Scientist: The target is the PTS sugar transporter subunit IIA from a Planctomycetota bacterium.

Target sequence: MRLSDLFGRKAFVLDLEATDRKGALRELVEAAKAAYGLTRLPVADVVDAIVAREKIGSTGLGRGVAIPHTKCETVKSVVGAFGRSAQGLDFNAVDGEPVYLLFLILASPAKEEEYMEARRCVAKAVLRPHFVKFARSARTPKEVEELFMEADEAAAPPKSADR

Starting nanobody, numbered sequentially along the chain: QVQLQESGGGLVQAGGSLRLSCVASGRIDDNDLMVWFRQAPGKERKFVAAILDDDIVYAESVKGRFTISRDNAKNTVHLQMNSLKPEDTAVYYCHSVSASDWGSYWGKGTQVTVSS

Here is the predicted structure of the unmutated complex.
């Protein structure tokens, strides 16, 4: 699975306006809905499901990154939206720091393996040296897309762990 | 539910070495994100090292001195700490993010004290 395919530039929100977690998630879910033509996506219900999941255990991994995610019956595949908050958001991240980068993942309940791979794909990308720094400082959607493509090229075989 | 237990902490002189272990009560494998954090007194918890599959990242302050590794057969993650400095003094925490449900699990920590 490629980071640049999961998070296409049509689903970037590089300047999230919300100042709180729920508002930021709503902006991202709306962006995903628009980007992927998900006309039946129940935005409020999806946001509520993500917030409920976050309360069980934050998806804020530390180092300014969160991977908010949920399953949704009206999604037929696995789709992503990438958001950035310059001011940072309180996501109750594991290191107590604000979250600046949000990788939203929405998945069909029928796509469990692909859903797991999407979260793993993001986790591997954010472990790369300088990835978080460059994602935060990118000035254009194209620069973000190029960063994601570079992460994909670095992750490309010689092997896949899940073959 | 995964329970994590750290061990191997202690008192060591600057320049010395310690090897920390984190044993999981449930199975862990290459798909799980395993992280070491540390927390000095009165400070925020700080990232030290992470391993996911064959990808490894270190905090700049420990790069070249610390080595993270994983032994899936023993459900164990290690942190080899060499050339220890007084600035490395902290409680070291093992953290796991499960691939299957993205569950976040923490150990209770092990104290490392580096004397000058």
């Amino acid at each position: 699975m490629r980071l640049s395919d999961l998070f296409g530039r049509k689903a970037f929100v590089l300047d999230l306006e919300a100042t709180d977690r729920k508002g930021a998630l709503r902006e991202l879910v709306e962006a995903a809905k628009a980007a992927y033509g998900l006309t039946r996506l129940p935005v409020a219900d999806v946001v509520d499901a993500i917030v409920a999941r976050e309360k069980i255990g934050s998806t804020g991994l530390g180092r300014g990154v969160a991977i908010p995610h949920t399953k949704c019956e009206t999604v037929k595949s696995v789709v992503g939206a990438f958001g950035r908050s310059a001011q940072g958001l309180d996501f109750n991240a594991v290191d107590g720091e604000p979250v600046y980068l949000l990788f939203l993942i929405l998945a069909s309940p029928a796509k469990e393996e692909e859903y797991m791979e999407a979260r793993r794909c993001v986790a591997k990308a954010v472990l790369r040296p300088h990835f978080v720094k460059f994602a935060r400082s990118a000035r254009t959607p194209k620069e973000v897309e190029e960063l994601f493509m570079e992460a994909d090229e670095a992750a490309a075989p010689p092997k896949s762990a899940d073959r | 539910q995964v329970q994590l237990q750290e061990s191997g902490g202690g008192l060591v002189q600057a320049g010395g070495s310690l090897r920390l272990s984190c044993v999981a009560s449930g199975r862990i494998d290459d798909n799980d994100l395993m992280v070491w954090f540390r927390q000095a007194p009165g400070k925020e918890r700080k990232f030290v090292a992470a391993i996911l599959d064959d990808d490894i990242v270190y905090a700049e302050s420990v790069k070249g001195r610390f080595t993270i590794s994983r032994d899936n057969a023993k459900n164990t993650v290690h942190l080899q700490m060499n050339s220890l400095k007084p600035e490395d003094t902290a409680v070291y925490y093992c953290h796991s993010v499960s691939a299957s449900d993205w569950g976040s699990y923490w150990g209770k920590g092990t104290q490392v004290t580096v004397s000058s």

All structures and outcomes here are computed, not measured, with each change judged by how a model scores the predicted interface.

What happens with Asn31Asp in the binder's CDR1 and Ser100Arg in CDR3?

Colleague: Predicted affinity is higher, making this the best design so far. Asp31 turns a hydrogen bond with target Arg120 into a salt bridge. Arg100 keeps the backbone hydrogen bond to target Arg119 and adds packing against Met116 on the same helix, though binder Trp102 loses target Ala123. Either substitution could be responsible.

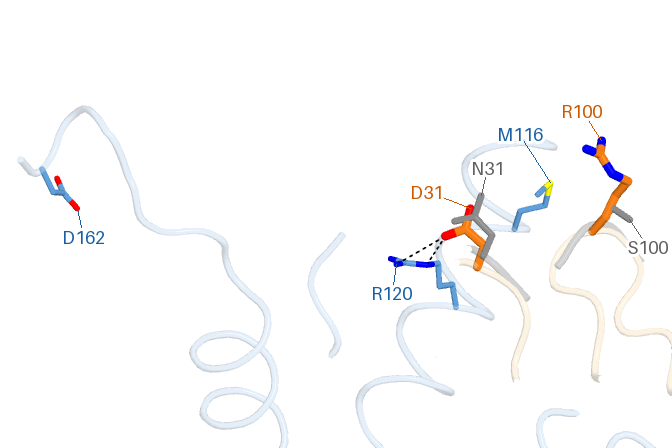
Asn31Asp and Ser100Arg with target Met116, Arg120 and Asp162, showing old side chains in gray, new ones in orange and target residues in blue. Throughout, dashed lines are the polar contacts of just the one model drawn; only those that persist from model to model count as bonds in the text.

Scientist: Building on that, what about Ala50Ile and Ile51Trp in CDR2?

Colleague: They are expected to hurt badly. Both original residues only graze target Leu127, and the candidate has no reliable binding pose. The extra bulk may distort the loop.

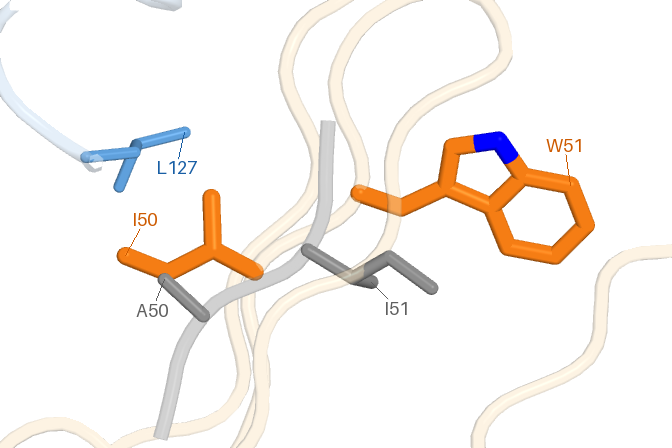
Ala50Ile and Ile51Trp beside target Leu127.

Scientist: And Asp53Tyr with Asp55Ser, also in CDR2?

Colleague: Predicted affinity is far lower, and the model cannot place the binder with confidence. Asp53 forms salt bridges with target Arg120 and Lys124, while Asp55 pairs with Lys124 and rests against Leu127. Removing both negative charges probably leaves this basic helix poorly matched.

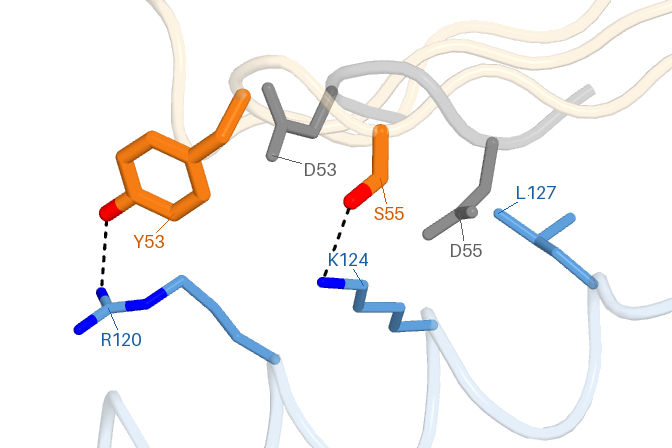
Asp53Tyr and Asp55Ser with target Arg120, Lys124 and Leu127.

Scientist: What does Arg100Ser do alone, with Asp31 left in place?

Colleague: It is predicted to be very harmful, so Arg100 stays. Serine retains the backbone hydrogen bond to target Arg119 but loses the packing on Met116. This isolates the arginine side chain as important, and suggests that Asp31 alone does not account for the earlier gain.

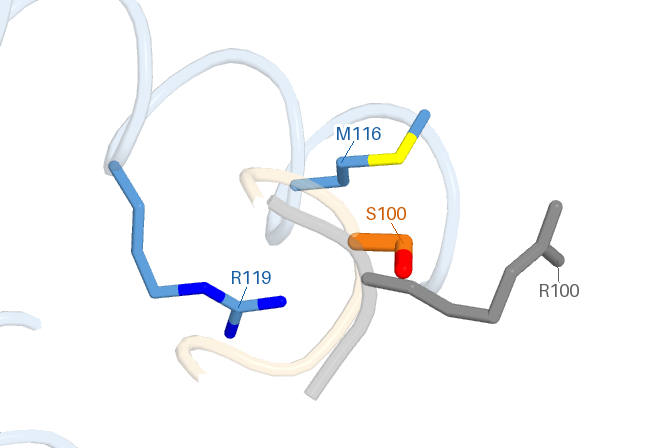
Arg100Ser with target Met116 and Arg119.

Scientist: How do Asp30Glu and Leu33Val fare in CDR1?

Colleague: The candidate is far inferior by the score, with no dependable pose. Asp30 hardly reaches target Arg120, while Leu33 lies against target Leu127. A shorter valine might give up that hydrophobic contact, but I cannot separate its effect from the glutamate's.

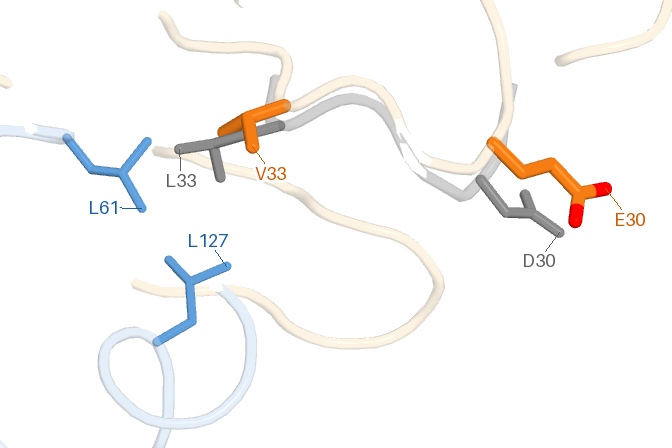
Asp30Glu and Leu33Val with target Leu61 and Leu127.

Scientist: What about Leu52Ile and Asp55Gln in CDR2?

Colleague: They are predicted to be harmless but bring no gain, so neither is kept. Ile52 holds on to target Lys124 and Leu127 but loses Ala123. Gln55 packs against Lys124 without the salt bridge or the Leu127 contact. Elsewhere, binder Ala50 replaces Leu33 against Leu127, and Asp53 adds packing on Lys124. The charge at 55 looks dispensable here, perhaps because Asp53 remains.

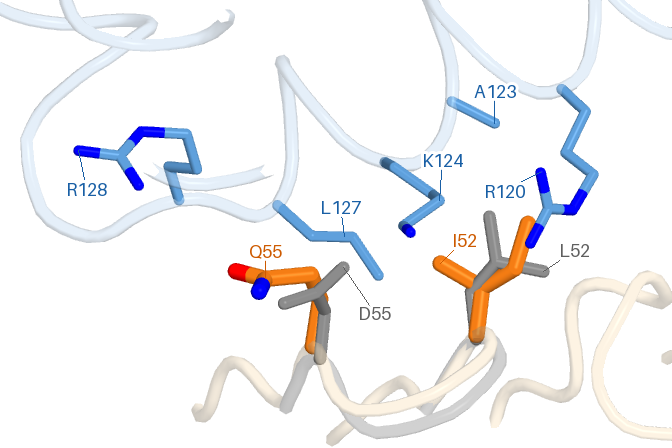
Leu52Ile and Asp55Gln with target Arg120, Ala123, Lys124, Leu127 and Arg128.

Scientist: And Arg100Lys with Trp102His in CDR3?

Colleague: Predicted affinity is much lower, and no convincing pose emerges. Trp102 sits among target Thr59, Leu61, Ile67, His69 and Arg119, with a backbone hydrogen bond to Arg53. A smaller, more polar histidine may suit that partly hydrophobic site poorly. Lysine preserves the charge at 100, but may not replace arginine against target Met116.

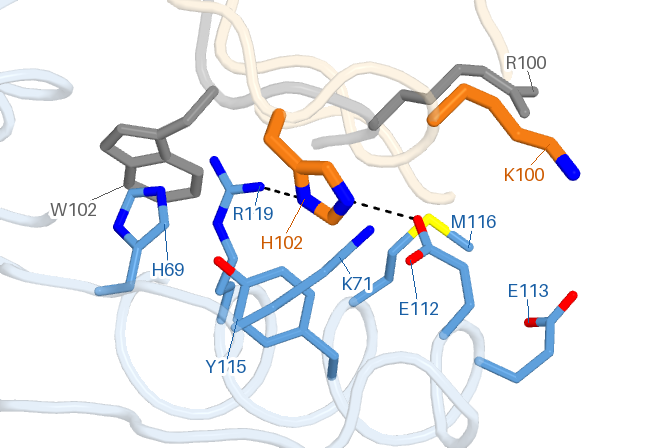
Arg100Lys and Trp102His with target residues including His69, Met116 and Arg119.

Scientist: How about Leu52Glu in CDR2 with Arg100Tyr in CDR3?

Colleague: That pair is expected to hurt severely, leaving the binder's placement uncertain. Leu52 packs against target Ala123, Leu127 and Lys124, a largely nonpolar surface where a carboxylate could be costly to bury. The candidate also gives up Arg100, which might be enough by itself.

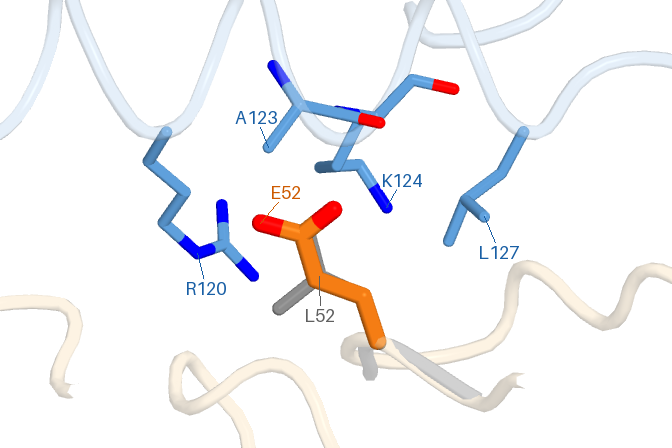
Leu52Glu laid onto the earlier design's pose, with target Arg120, Ala123, Lys124 and Leu127.

Scientist: What of Leu52Phe and Asp53Glu, neighbors in CDR2?

Colleague: They are predicted to be strongly harmful, again without a trustworthy pose. Position 52 stays hydrophobic and 53 stays acidic, but both grow. The ring may crowd target Ala123 and Leu127, or the longer acid may misalign the salt bridges to Arg120 and Lys124.

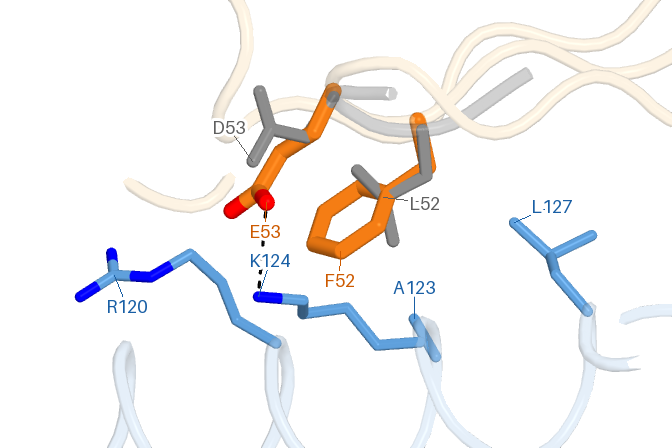
Leu52Phe and Asp53Glu with target Arg120, Ala123, Lys124 and Leu127.

Scientist: What happens with Asp30Gln in CDR1 and Ala99Tyr in CDR3?

Colleague: The candidate is inferior by the score. Ala99 only brushes target Met116 and Arg119, whereas tyrosine packs against Arg119, Arg120 and Ala123 and makes a backbone hydrogen bond to Arg119. Gln30 has no consistent contact in place of the aspartate's faint one with Arg120. These contacts do not explain the decline.

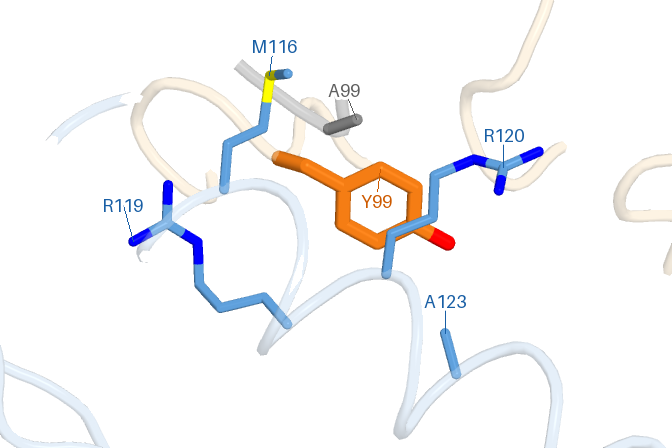
Ala99Tyr with target Met116, Arg119, Arg120 and Ala123.

Scientist: And Trp102Phe with Gly103Leu in CDR3?

Colleague: They are expected to help, and both enter the best design so far. Phe102 loses target Thr59 but keeps Leu61, Ile67, His69, Arg119 and the backbone bond to Arg53. Gly103 scarcely meets Arg53, whereas leucine packs on target Ile56. Binder Val97 also gains target Leu61. The added hydrophobic packing may outweigh two losses: binder Lys46's salt bridge to target Glu97, and binder Val57's contact with target Arg63. Neither substitution can be credited alone.

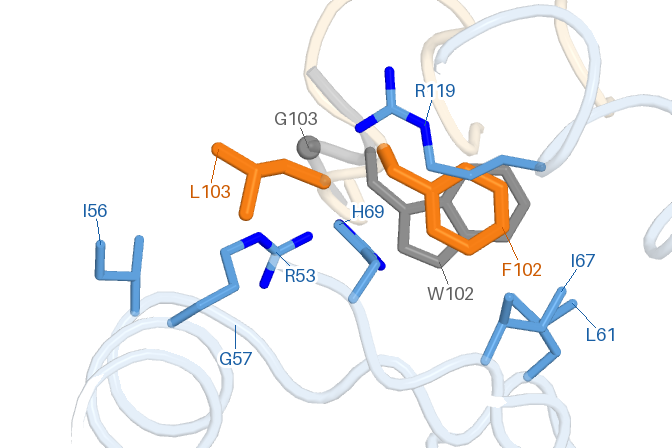
Trp102Phe and Gly103Leu with target residues including Arg53, Ile56, Leu61, Ile67 and His69.

Scientist: From there, what do Asp31Asn in CDR1 and Leu103Ile in CDR3 do?

Colleague: Predicted affinity is about the same, so Asp31 and Leu103 stay. Asn31 still packs on target Arg120, with a hydrogen bond replacing the salt bridge. Ile103 only skims target Ile56 and Arg53, and binder Asp101 loses its backbone bond to Arg53. Neither the charge at 31 nor close packing at 103 appears essential.

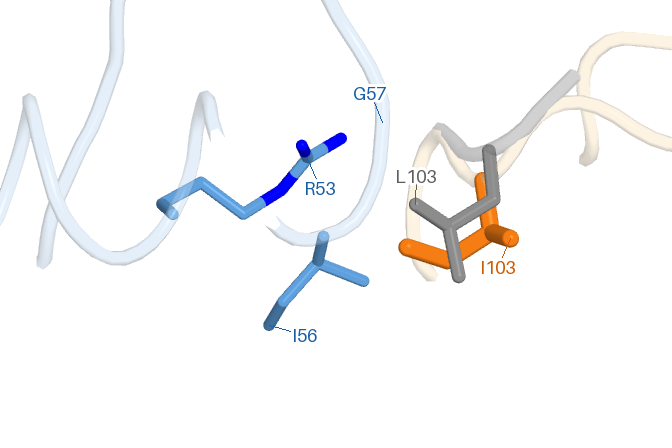
Leu103Ile with target Arg53, Ile56 and Gly57.

Scientist: What about Val57Leu in CDR2?

Colleague: It is superior by the score and joins the best design so far. Valine packs on target Leu127, while leucine keeps that contact and also reaches target Arg63. The extra carbon probably lets it span the helix and the nearby loop. As the only substitution, it accounts for the gain.

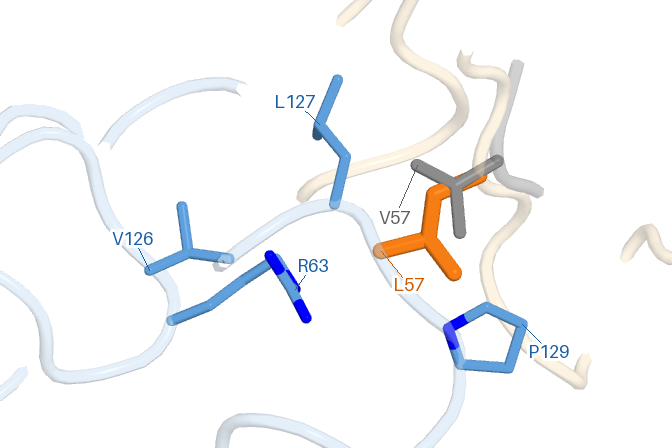
Val57Leu with target Arg63, Val126, Leu127 and Pro129.

Scientist: How do Asp53Ser in CDR2 and Ala99Ile in CDR3 compare with that?

Colleague: Predicted affinity is lower. Ser53 gives up the salt bridges to target Arg120 and Lys124, keeping only a faint touch on Lys124. Ile99 gains packing on Arg120 and a backbone bond to Arg119. Binder Asp31 shifts its packing from Arg120 to Met116, and Leu103 leaves target Ile56, among other rearrangements. The lost charge is a plausible cause, though both candidates that enlarge position 99 also decline.

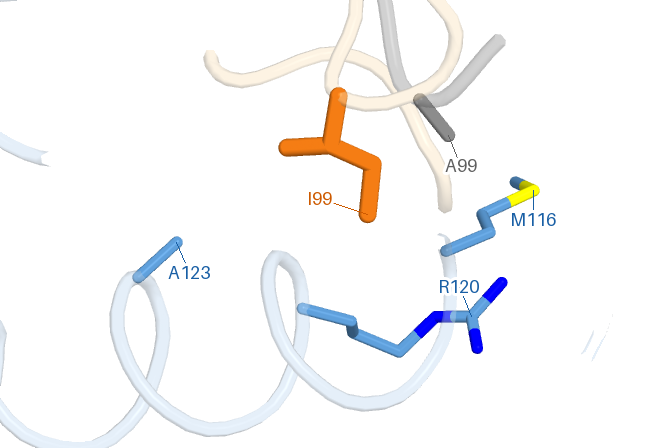
Ala99Ile with target Met116, Arg120 and Ala123.

Scientist: And Asp55Glu with Leu57Ala in CDR2?

Colleague: The pair is predicted to be harmless, with no advantage, and is not kept. Glu55 loses the salt bridge but packs along target Lys124, Leu127 and Arg128. Ala57 retains Leu127 and loses Arg63. New packing, including binder Phe102 on target Ala123, may offset the losses, so leucine at 57 is not required in every setting.

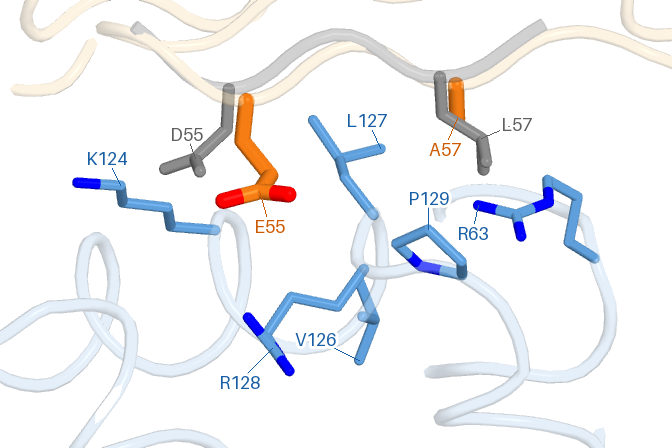
Asp55Glu and Leu57Ala with target residues including Arg63, Lys124, Leu127 and Arg128.

Scientist: What does Leu33Met do in CDR1?

Colleague: Predicted affinity is essentially unchanged, and leucine stays. In the best design so far, Leu33 only grazes target Leu61 and Leu127. Flexible methionine packs against Leu127, but binder Asp55 loses its contact there, which looks like an even trade.

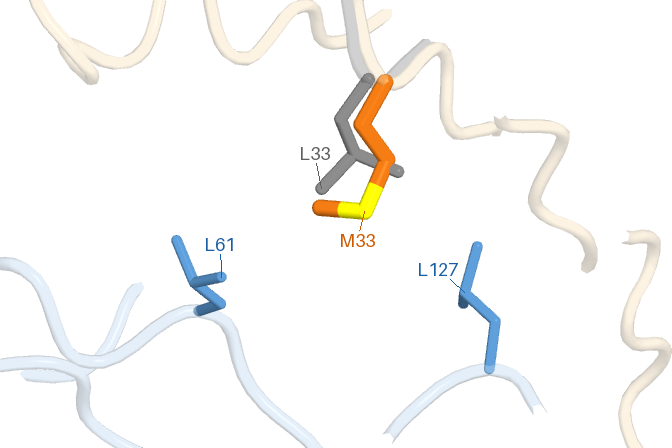
Leu33Met with target Leu61 and Leu127.

Scientist: How about Asp31Tyr in CDR1 with Asp55Trp in CDR2?

Colleague: They are expected to hurt considerably. Tyr31 packs on target Met116 and Arg120, and Trp55 on Leu61, Ala123 and Leu127, but the salt bridges from these positions disappear. The binder shifts, pulling its Phe47, Ala50 and His95 away from target Arg63, Leu127 and Val94, respectively. Since both positions tolerate neutral amides in other candidates, bulk may be to blame, or losing both charges at once.

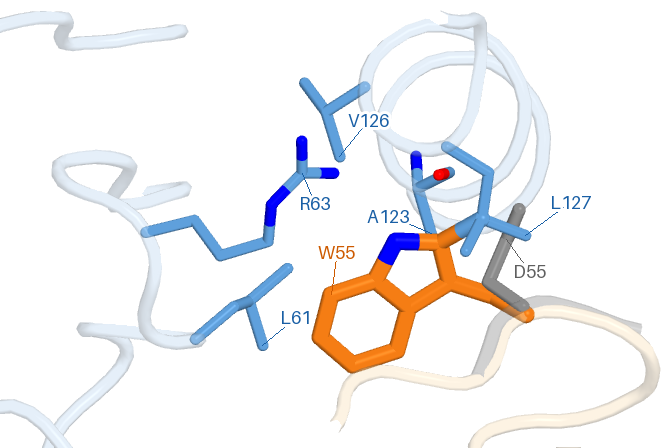
Asp55Trp with the old binder laid onto the new pose, near target Leu61, Arg63, Ala123, Val126 and Leu127.

Scientist: And Arg100Gln with Ser104Met in CDR3?

Colleague: The candidate is far inferior by the score. Gln100 keeps the backbone bond to target Arg119 and packs on Met116, which Arg100 no longer does in the best design so far. Ser104 lightly touches target Ser58 and Val94, while methionine packs on Thr59, Leu61 and Val94. Binder Ala50 and Leu103 lose target Leu127 and Ile56. The contacts hardly explain so large a drop, but they suggest that touching Met116 is not the whole of arginine's contribution.

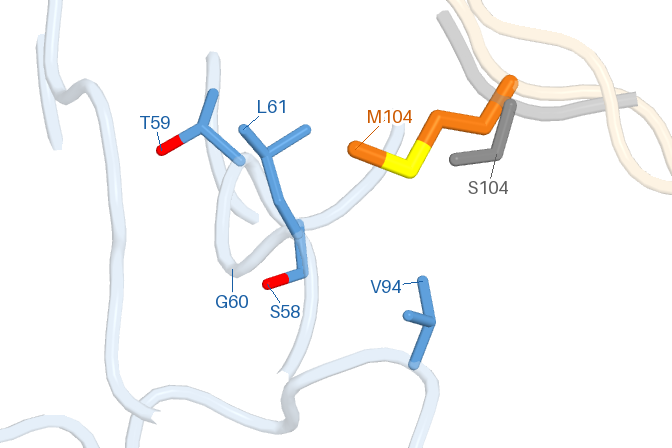
Ser104Met with target Ser58, Thr59, Gly60, Leu61 and Val94.

Scientist: Which design comes out best overall?

Colleague: The one carrying Asn31Asp, Val57Leu, Ser100Arg, Trp102Phe and Gly103Leu. Its predicted affinity is far higher than the starting nanobody's, and its interface is modelled with confidence.

Final sequence: QVQLQESGGGLVQAGGSLRLSCVASGRIDDDDLMVWFRQAPGKERKFVAAILDDDILYAESVKGRFTISRDNAKNTVHLQMNSLKPEDTAVYYCHSVSARDFLSYWGKGTQVTVSS

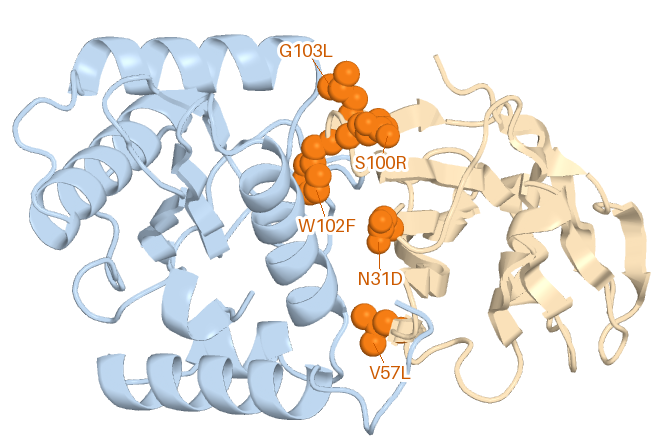
The whole final complex, with the target pale blue, the binder pale orange and side chains that differ from the start as orange spheres.

Scientist: So what does this target want from a binder?

Colleague: The predictions favor acidic side chains facing target Arg120 and Lys124, especially binder Asp53, with more freedom at 31 and 55. They favor medium-sized aliphatic residues at binder 52 and 57, covering target Ala123, Leu127 and Arg63, while framework Phe37 and Trp106 rest on target Val94 and Phe47 on Arg63.

In CDR3, they favor arginine at 100, since every candidate replacing it falls sharply. They also favor a hydrophobic aromatic ring at 102 against target Leu61, Ile67, His69 and Arg119, best as phenylalanine with leucine or isoleucine at 103, near target Ile56. Backbone hydrogen bonds tie this loop to target Arg53 and Arg119.

The predictions argue against removing several acidic residues together, putting a charge at 52, or adding bulky side chains at 50 to 53, 55 or 99, although these warnings come from paired substitutions. Extra contacts alone do not ensure higher predicted affinity.